How can one binding surface accommodate a charged carboxylate and the greasy side chains around it? That was the problem posed by this site, built from loops and helical segments of a MIP18 family-like domain-containing protein from unclassified Candidatus Omnitrophota. The binder was a nanobody. All structures and outcomes here came from computation, not experiment.

The target sequence: MEPERTLEEKIWDALRLCYDYEIPVNIVELGLIYGFKIEELPGGWKSVEVRMTFTSPMCPMGDLIKKDVERRVATVPGVKQVSVVIAFDPPWDPTRMTEAAKLQLGLL

The starting nanobody: QVQLQESGGGLVQAGGSLRLSCVASGRSISTASMVWFRQAPGKERKFVAAILRGVINYAESVKGRFTISRDNAKNTVHLQMNSLKPEDTAVYYCHSLYILEMERYWGKGTQVTVSS

In silico complex, binder last:
Amino acid sequence: MEPERTLEEKIWDALRLCYDYEIPVNIVELGLIYGFKIEELPGGWKSVEVRMTFTSPMCPMGDLIKKDVERRVATVPGVKQVSVVIAFDPPWDPTRMTEAAKLQLGLL
Amino acid sequence: QVQLQESGGGLVQAGGSLRLSCVASGRSISTASMVWFRQAPGKERKFVAAILRGVINYAESVKGRFTISRDNAKNTVHLQMNSLKPEDTAVYYCHSLYILEMERYWGKGTQVTVSS
């Protein structure tokens, strides 16, 4: 008897399938996702805007991570449009990683 | 000052194997994320594999054929490349990231050429 997963929960699940290339943990655990917003479209469809960052403004694989986010979120049922906004305010720093990720990586 | 030096590249026939090494000096790699990237002529640099302590990730195109490993006693990371294909032809770069300091270092690269 499991509660029905919300659209927001499904979007977070999709984001956990995306990985950073320098730090081998998913981008949610790494703290790269600042949030997302969902807008209604005609026909009950959704548009999702993901606000995220990189570990550095000069991330060499940033475009690939962005494209992976777009692809993964677009697979969520009901989502028709996806956009990704890259922000560096605030900048990422290692304290944004989850405690579980820090422990797994030996950073505590 | 960290310096990375790759070795083990060369020319090999398709189906063959090569073992790349990257020796770091100036600092221990035990706390660094160690990464292999590759860049084919006229193409963008692409991720191959990363290792941070015991956590490993591979590009889908090399999974099952390549193995990344580290030898902390020799301050060295390796990439064992088996079942090589012509599309694996590239300059392979060793990369290190020290996360707490946000410091990045790159090697000069080693050429791998896979002939059919």

Residues are numbered sequentially along each chain, without an antibody scheme. At the outset, the binder's S33, V35, H95, L97 and R104 surrounded target E22, while CDR2 lay against target P24 and L105. Each candidate added mutations to the working design, meaning the best nanobody so far.

## Candidate 1

S33N+L52Y+R53I+R104L altered all three CDRs. The binder's S33 had hydrogen-bonded to the backbone of target E22, L52 and R53 had covered target P24, L105 and G106, and R104 had formed a salt bridge with E22 and a hydrogen bond with target T55. The modelled interface deteriorated sharply, leaving no reliable placement for the nanobody. Losing the charge pair was a plausible cause, though the mutations could not be separated.

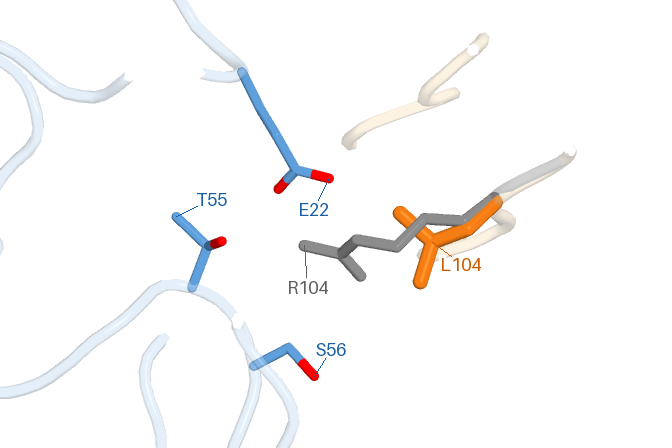
R104L overlaid on the earlier pose, with the old side chain gray, the new one orange, and target E22, T55 and S56 blue. Each close-up shows one of several predicted models, with close polar atoms joined by dashes; the description keeps to bonds found in a majority of the models.

## Candidate 2

Next came A50Y+L52I+L97M+I99L. On the target, A50 had grazed Y21, L52 had touched P24 and L105, L97 had met E22 and I23, and I99 had reached I23, P94 and L107. Here the modelled interface deteriorated severely, and the binding geometry became uncertain. Three mutations merely exchanged hydrophobic side chains, so altered shape, or the added tyrosine bulk, may have been responsible.

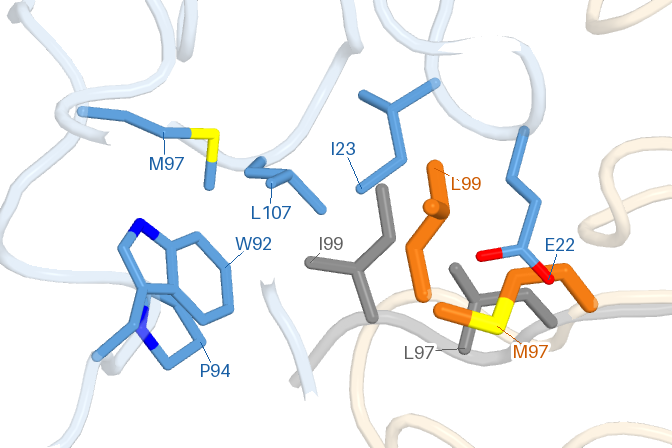
I99L and L97M beside target E22, I23, P94 and L107.

## Candidate 3

V35Y+R53D+L97I+R104Y replaced three binder residues touching target E22 and reversed the charge of R53, which had rested on target L105 and G106. A large deterioration of the modelled interface followed, with no dependable pose. Two new aromatic rings may have crowded the glutamate just as it lost its positive partner.

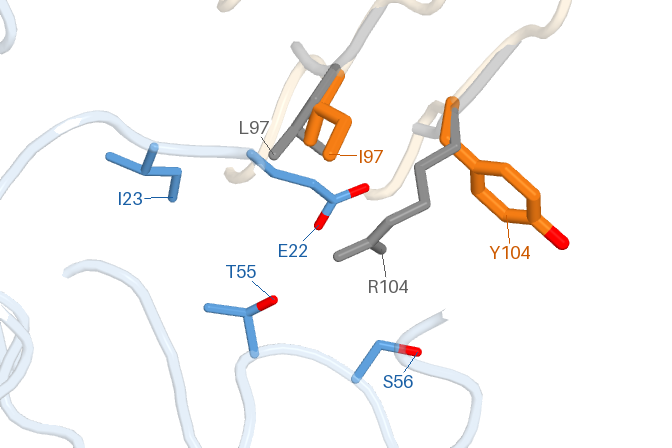
R104Y and L97I superimposed on the earlier pose, near target E22, I23, T55 and S56.

## Candidate 4

In H95Y+I99E, the original histidine had hydrogen-bonded to target E22, and the isoleucine had nestled among target I23, P94 and L107. The modelled interface deteriorated greatly, so the starting nanobody remained the working design. No trustworthy contacts emerged, but a carboxylate is costly to bury among nonpolar groups, and tyrosine may have been too long to replace histidine.

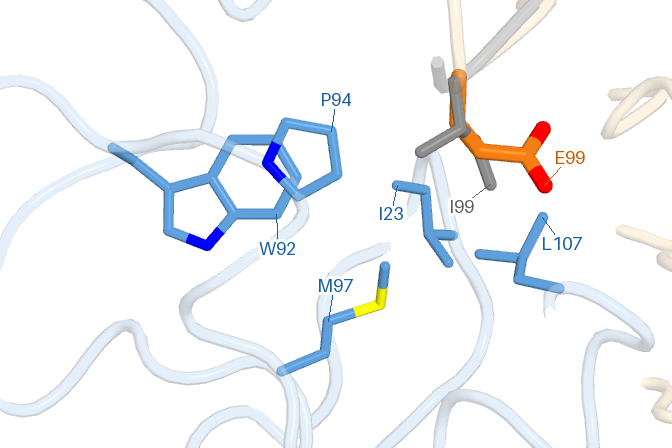
I99E among target I23, W92, P94, M97 and L107.

## Candidate 5

L52A shortened a CDR2 leucine that had leaned on target P24 and L105. The modelled interface improved, and this became the working design. Alanine kept only the P24 contact, while in CDR3, L100 gained target L107 and I99 lost target P94. Leucine had perhaps been too bulky to let the neighboring loops settle.

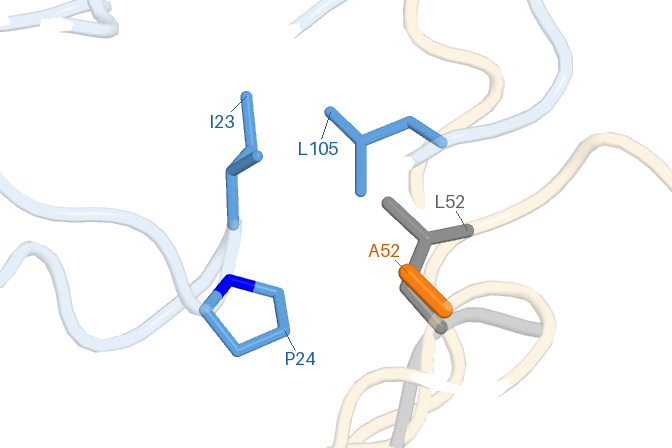
L52A next to target I23, P24 and L105.

## Candidate 6

V35H+A50Y+N57K+I99W enlarged four side chains. V35 had touched target E22, A50 now met target P24, N57 had skimmed target Y19, D20 and P24, and I99 lay against target I23, M97 and L107. With these mutations the modelled interface deteriorated.

H35 and Y50 hydrogen-bonded to the target backbone at Y21 and E22 respectively, K57 reached target Y19 and Y21, and W99 shifted to target P24 and L105. However, the binder's H95 lost its hydrogen bond to E22, suggesting that the new contacts came at the expense of better ones.

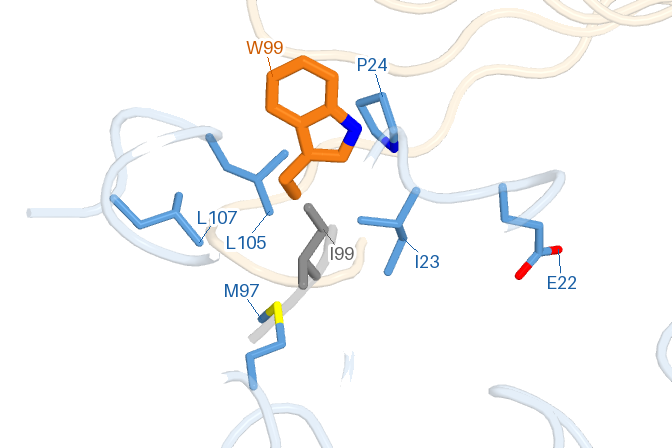
I99W with target I23, P24, M97, L105 and L107.

## Candidate 7

V55I+N57R lengthened two CDR2 residues. The valine had contacted target P24 and Q104, whereas the asparagine had only brushed target Y19, D20 and P24. Together they improved the modelled interface, and both were carried forward. I55 added target L105, as did the binder's I99, and R57 settled against Y19 and P24. The longer side chains probably filled space that the shorter ones had left open.

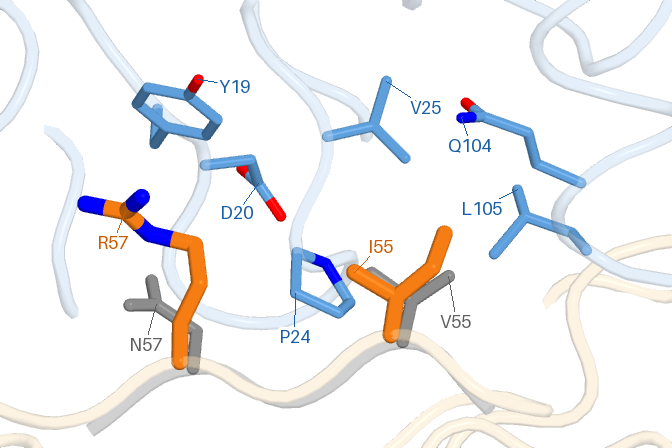
V55I and N57R facing target Y19, P24, Q104 and L105.

## Candidate 8

Y98D+I99M changed adjacent CDR3 residues. Y98 had made no lasting target contact, while I99 had touched target I23, L105 and L107. The modelled interface was essentially unchanged, and the working design stood. D98 also stayed out of steady contact, and methionine kept isoleucine's partners, although the binder's M102 lost target T55. Methionine thus seemed an acceptable substitute on this nonpolar patch.

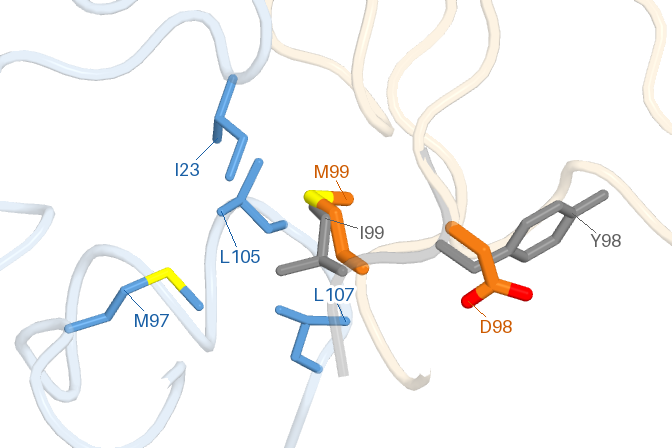
I99M and Y98D, shown with target I23, M97, L105 and L107.

## Candidate 9

R53I+R57V+H95M+L97R removed two CDR2 arginines, the first from target L105 and G106, the second from target Y19 and P24. It also replaced H95, hydrogen-bonded to target E22, and L97, beside target E22 and I23. The modelled interface deteriorated drastically, and no convincing arrangement was found. Methionine could not donate histidine's hydrogen bond, and the new arginine may not have fitted, despite its complementary charge.

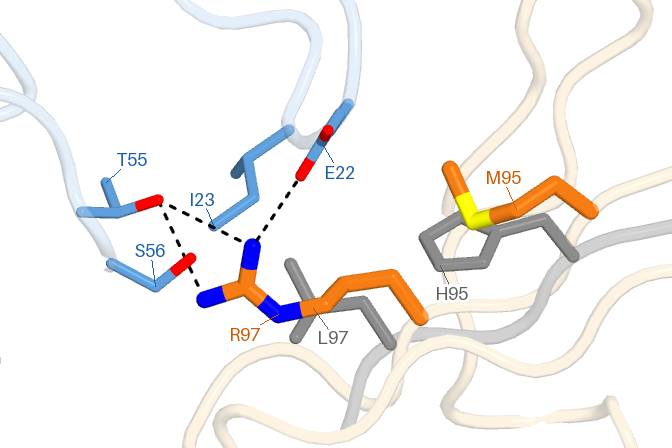
L97R and H95M near target E22, I23, T55 and S56.

## Candidate 10

A52V added two methyl groups to the alanine resting on target P24. That was enough for the modelled interface to deteriorate. Valine kept P24 and also reached target L105, as leucine had. Since alanine had outperformed both, this position probably had little room, and an extra contact did not mean a better fit.

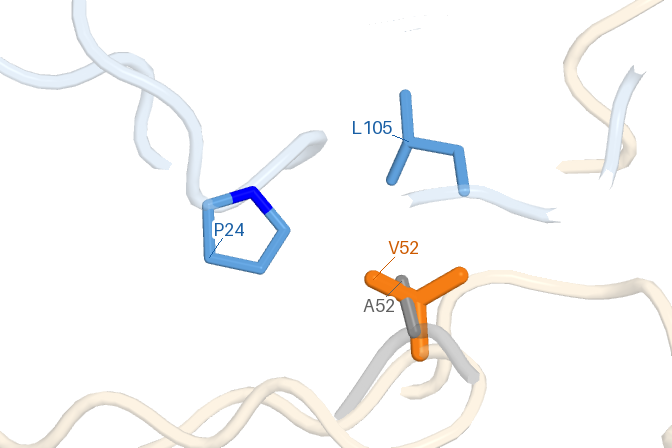
A52V against target P24 and L105.

## Candidate 11

R57L put leucine where arginine had lain across target Y19 and P24. The modelled interface deteriorated. Leucine touched the same residues, so the contacts did not explain the difference. Arginine's reach, or its flat, charged end near an aromatic ring, might have suited the spot better.

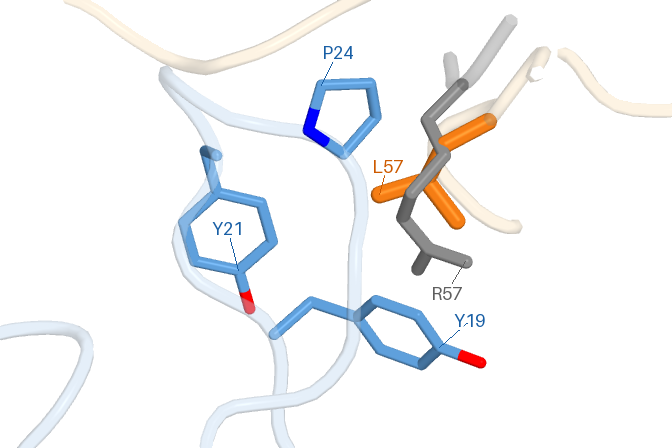
R57L alongside target Y19, Y21 and P24.

## Candidate 12

G54T+L97V+I99M+L100Q mostly concerned CDR3. G54 had lacked a stable target partner, L97 had touched target E22 and I23, I99 had covered target I23, L105 and L107, and L100 had met L107. The modelled interface improved, and all four mutations entered the working design.

T54 still made no consistent contact, V97 kept only E22, M99 retained isoleucine's partners, and Q100 just grazed target P94 and L107. Meanwhile, the binder's M102 gained I23. A smaller residue at 97 may have let CDR3 repack, but no single mutation could be credited.

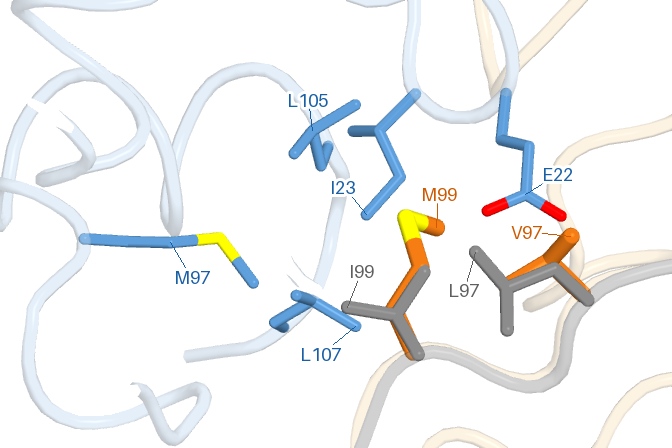
I99M and L97V with target E22, I23, M97, L105 and L107.

## Candidate 13

M99Y+M102T exchanged two methionines, the first on target I23, L105 and L107, the second on target I23, W92 and P94. The result was a deterioration of the modelled interface. Y99 kept its neighbors and added a hydrogen bond to the L105 backbone, and the binder's V97 gained I23, but T102 scarcely reached W92. The packing lost at 102 probably outweighed those gains.

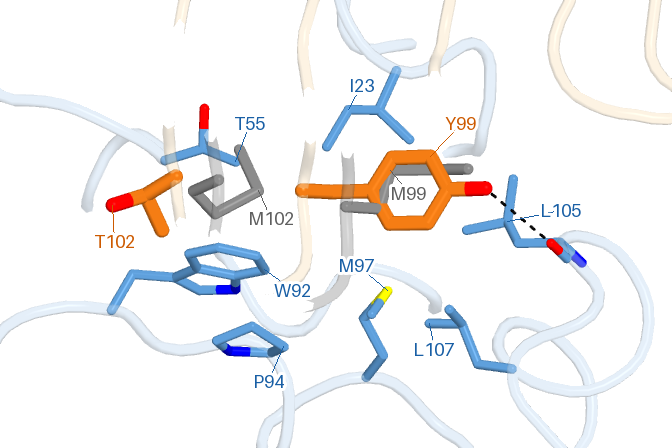
M99Y and M102T amid target I23, W92, P94, L105 and L107.

## Candidate 14

R104S changed only the arginine that had paired with target E22 and hydrogen-bonded to target T55. The modelled interface deteriorated steeply, and the nanobody could no longer be placed with confidence. Serine offered neither the charge nor the length for that salt bridge. This isolated mutation suggested that losing R104 had also hurt candidates 1 and 3.

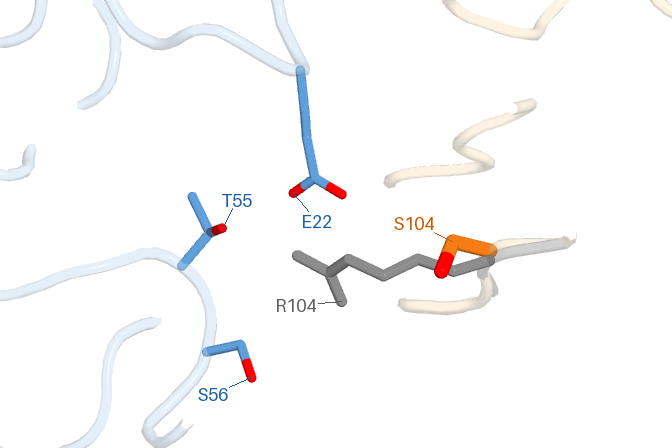
R104S mapped onto the earlier pose, beside target E22, T55 and S56.

## Candidate 15

Before I55R+M99F, the isoleucine had spanned target P24, Q104 and L105, and the methionine target I23, L105 and L107. The modelled interface deteriorated by a wide margin. R55 formed a salt bridge with target E29 but gave up L105, F99 kept methionine's partners, and the binder's M102 lost target P94. The new charge pair may have been poor compensation for hydrophobic packing, or the rigid ring may have disturbed CDR3.

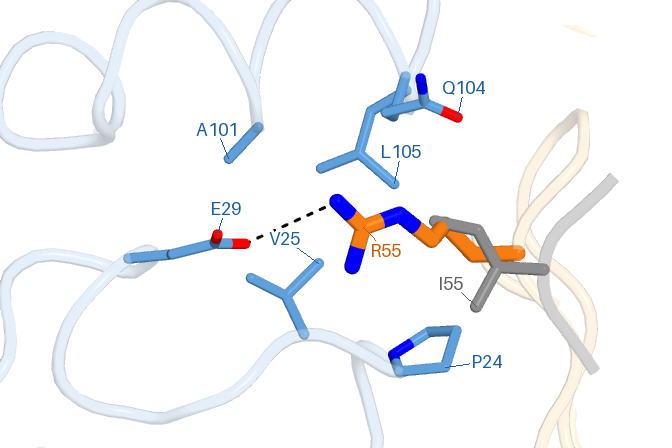
I55R near target P24, E29, Q104 and L105.

## Candidate 16

S33N+V97I enlarged two binder residues at target E22, where serine had hydrogen-bonded to the backbone and valine had packed alongside. The modelled interface deteriorated. Both interactions survived, and the binder's F37 and M99 gained target Y21 and M97 respectively, but its M102 lost target I23. Extra bulk around the glutamate may have shifted the surrounding packing.

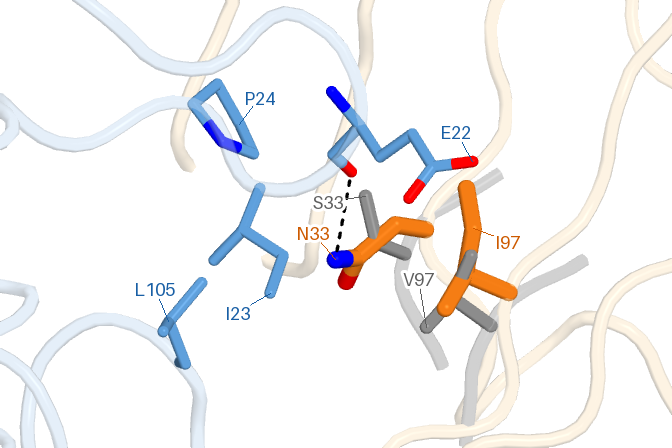
S33N and V97I around target E22, I23, P24 and L105.

## What the predictions favored

The best design overall was candidate 12, carrying L52A+G54T+V55I+N57R+L97V+I99M+L100Q. Its modelled interface was confidently predicted and greatly improved over the start.

Its sequence: QVQLQESGGGLVQAGGSLRLSCVASGRSISTASMVWFRQAPGKERKFVAAIARTIIRYAESVKGRFTISRDNAKNTVHLQMNSLKPEDTAVYYCHSVYMQEMERYWGKGTQVTVSS

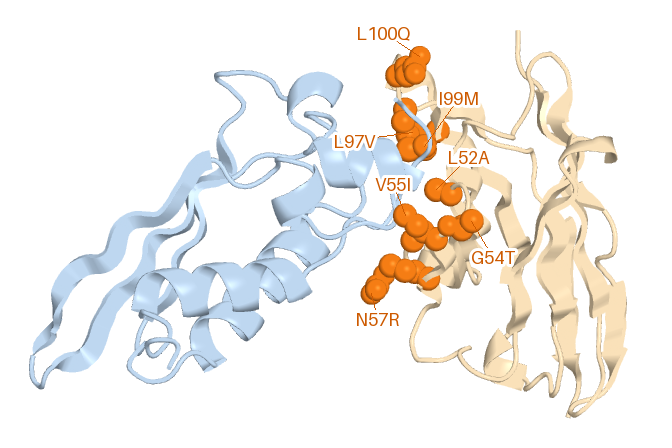
The final complex, with the target pale blue, the binder pale orange, and side chains differing from the start as orange spheres.

Above all, the predictions favored a close, complementary setting for target E22. The binder's R104 supplied the salt bridge, H95 a hydrogen bond, and S33 a bond to the backbone, with compact valines at 35 and 97 alongside. Nearby, framework F37 and F47 covered target M61 and Y21 respectively.

Around target P24, the preferred CDR2 had a small alanine at 52, a hydrophobic isoleucine at 55 and a long arginine at 57. Its R53 lay on target L105 and G106 and hydrogen-bonded to the backbone of target L103. In CDR3, methionine or isoleucine at 99 suited target I23, L105 and L107, while a flexible methionine at 102 reached target I23, W92 and P94.

The clearest changes to avoid, each tested alone, were shortening R104 to serine, enlarging A52 and replacing R57 with leucine. Combined mutations argued more tentatively against replacing H95, crowding target E22, shortening M102, putting charge at 55 or 99, or placing an aromatic ring at 99. Throughout, the predictions favored side chains sized to their space over ones that simply added contacts.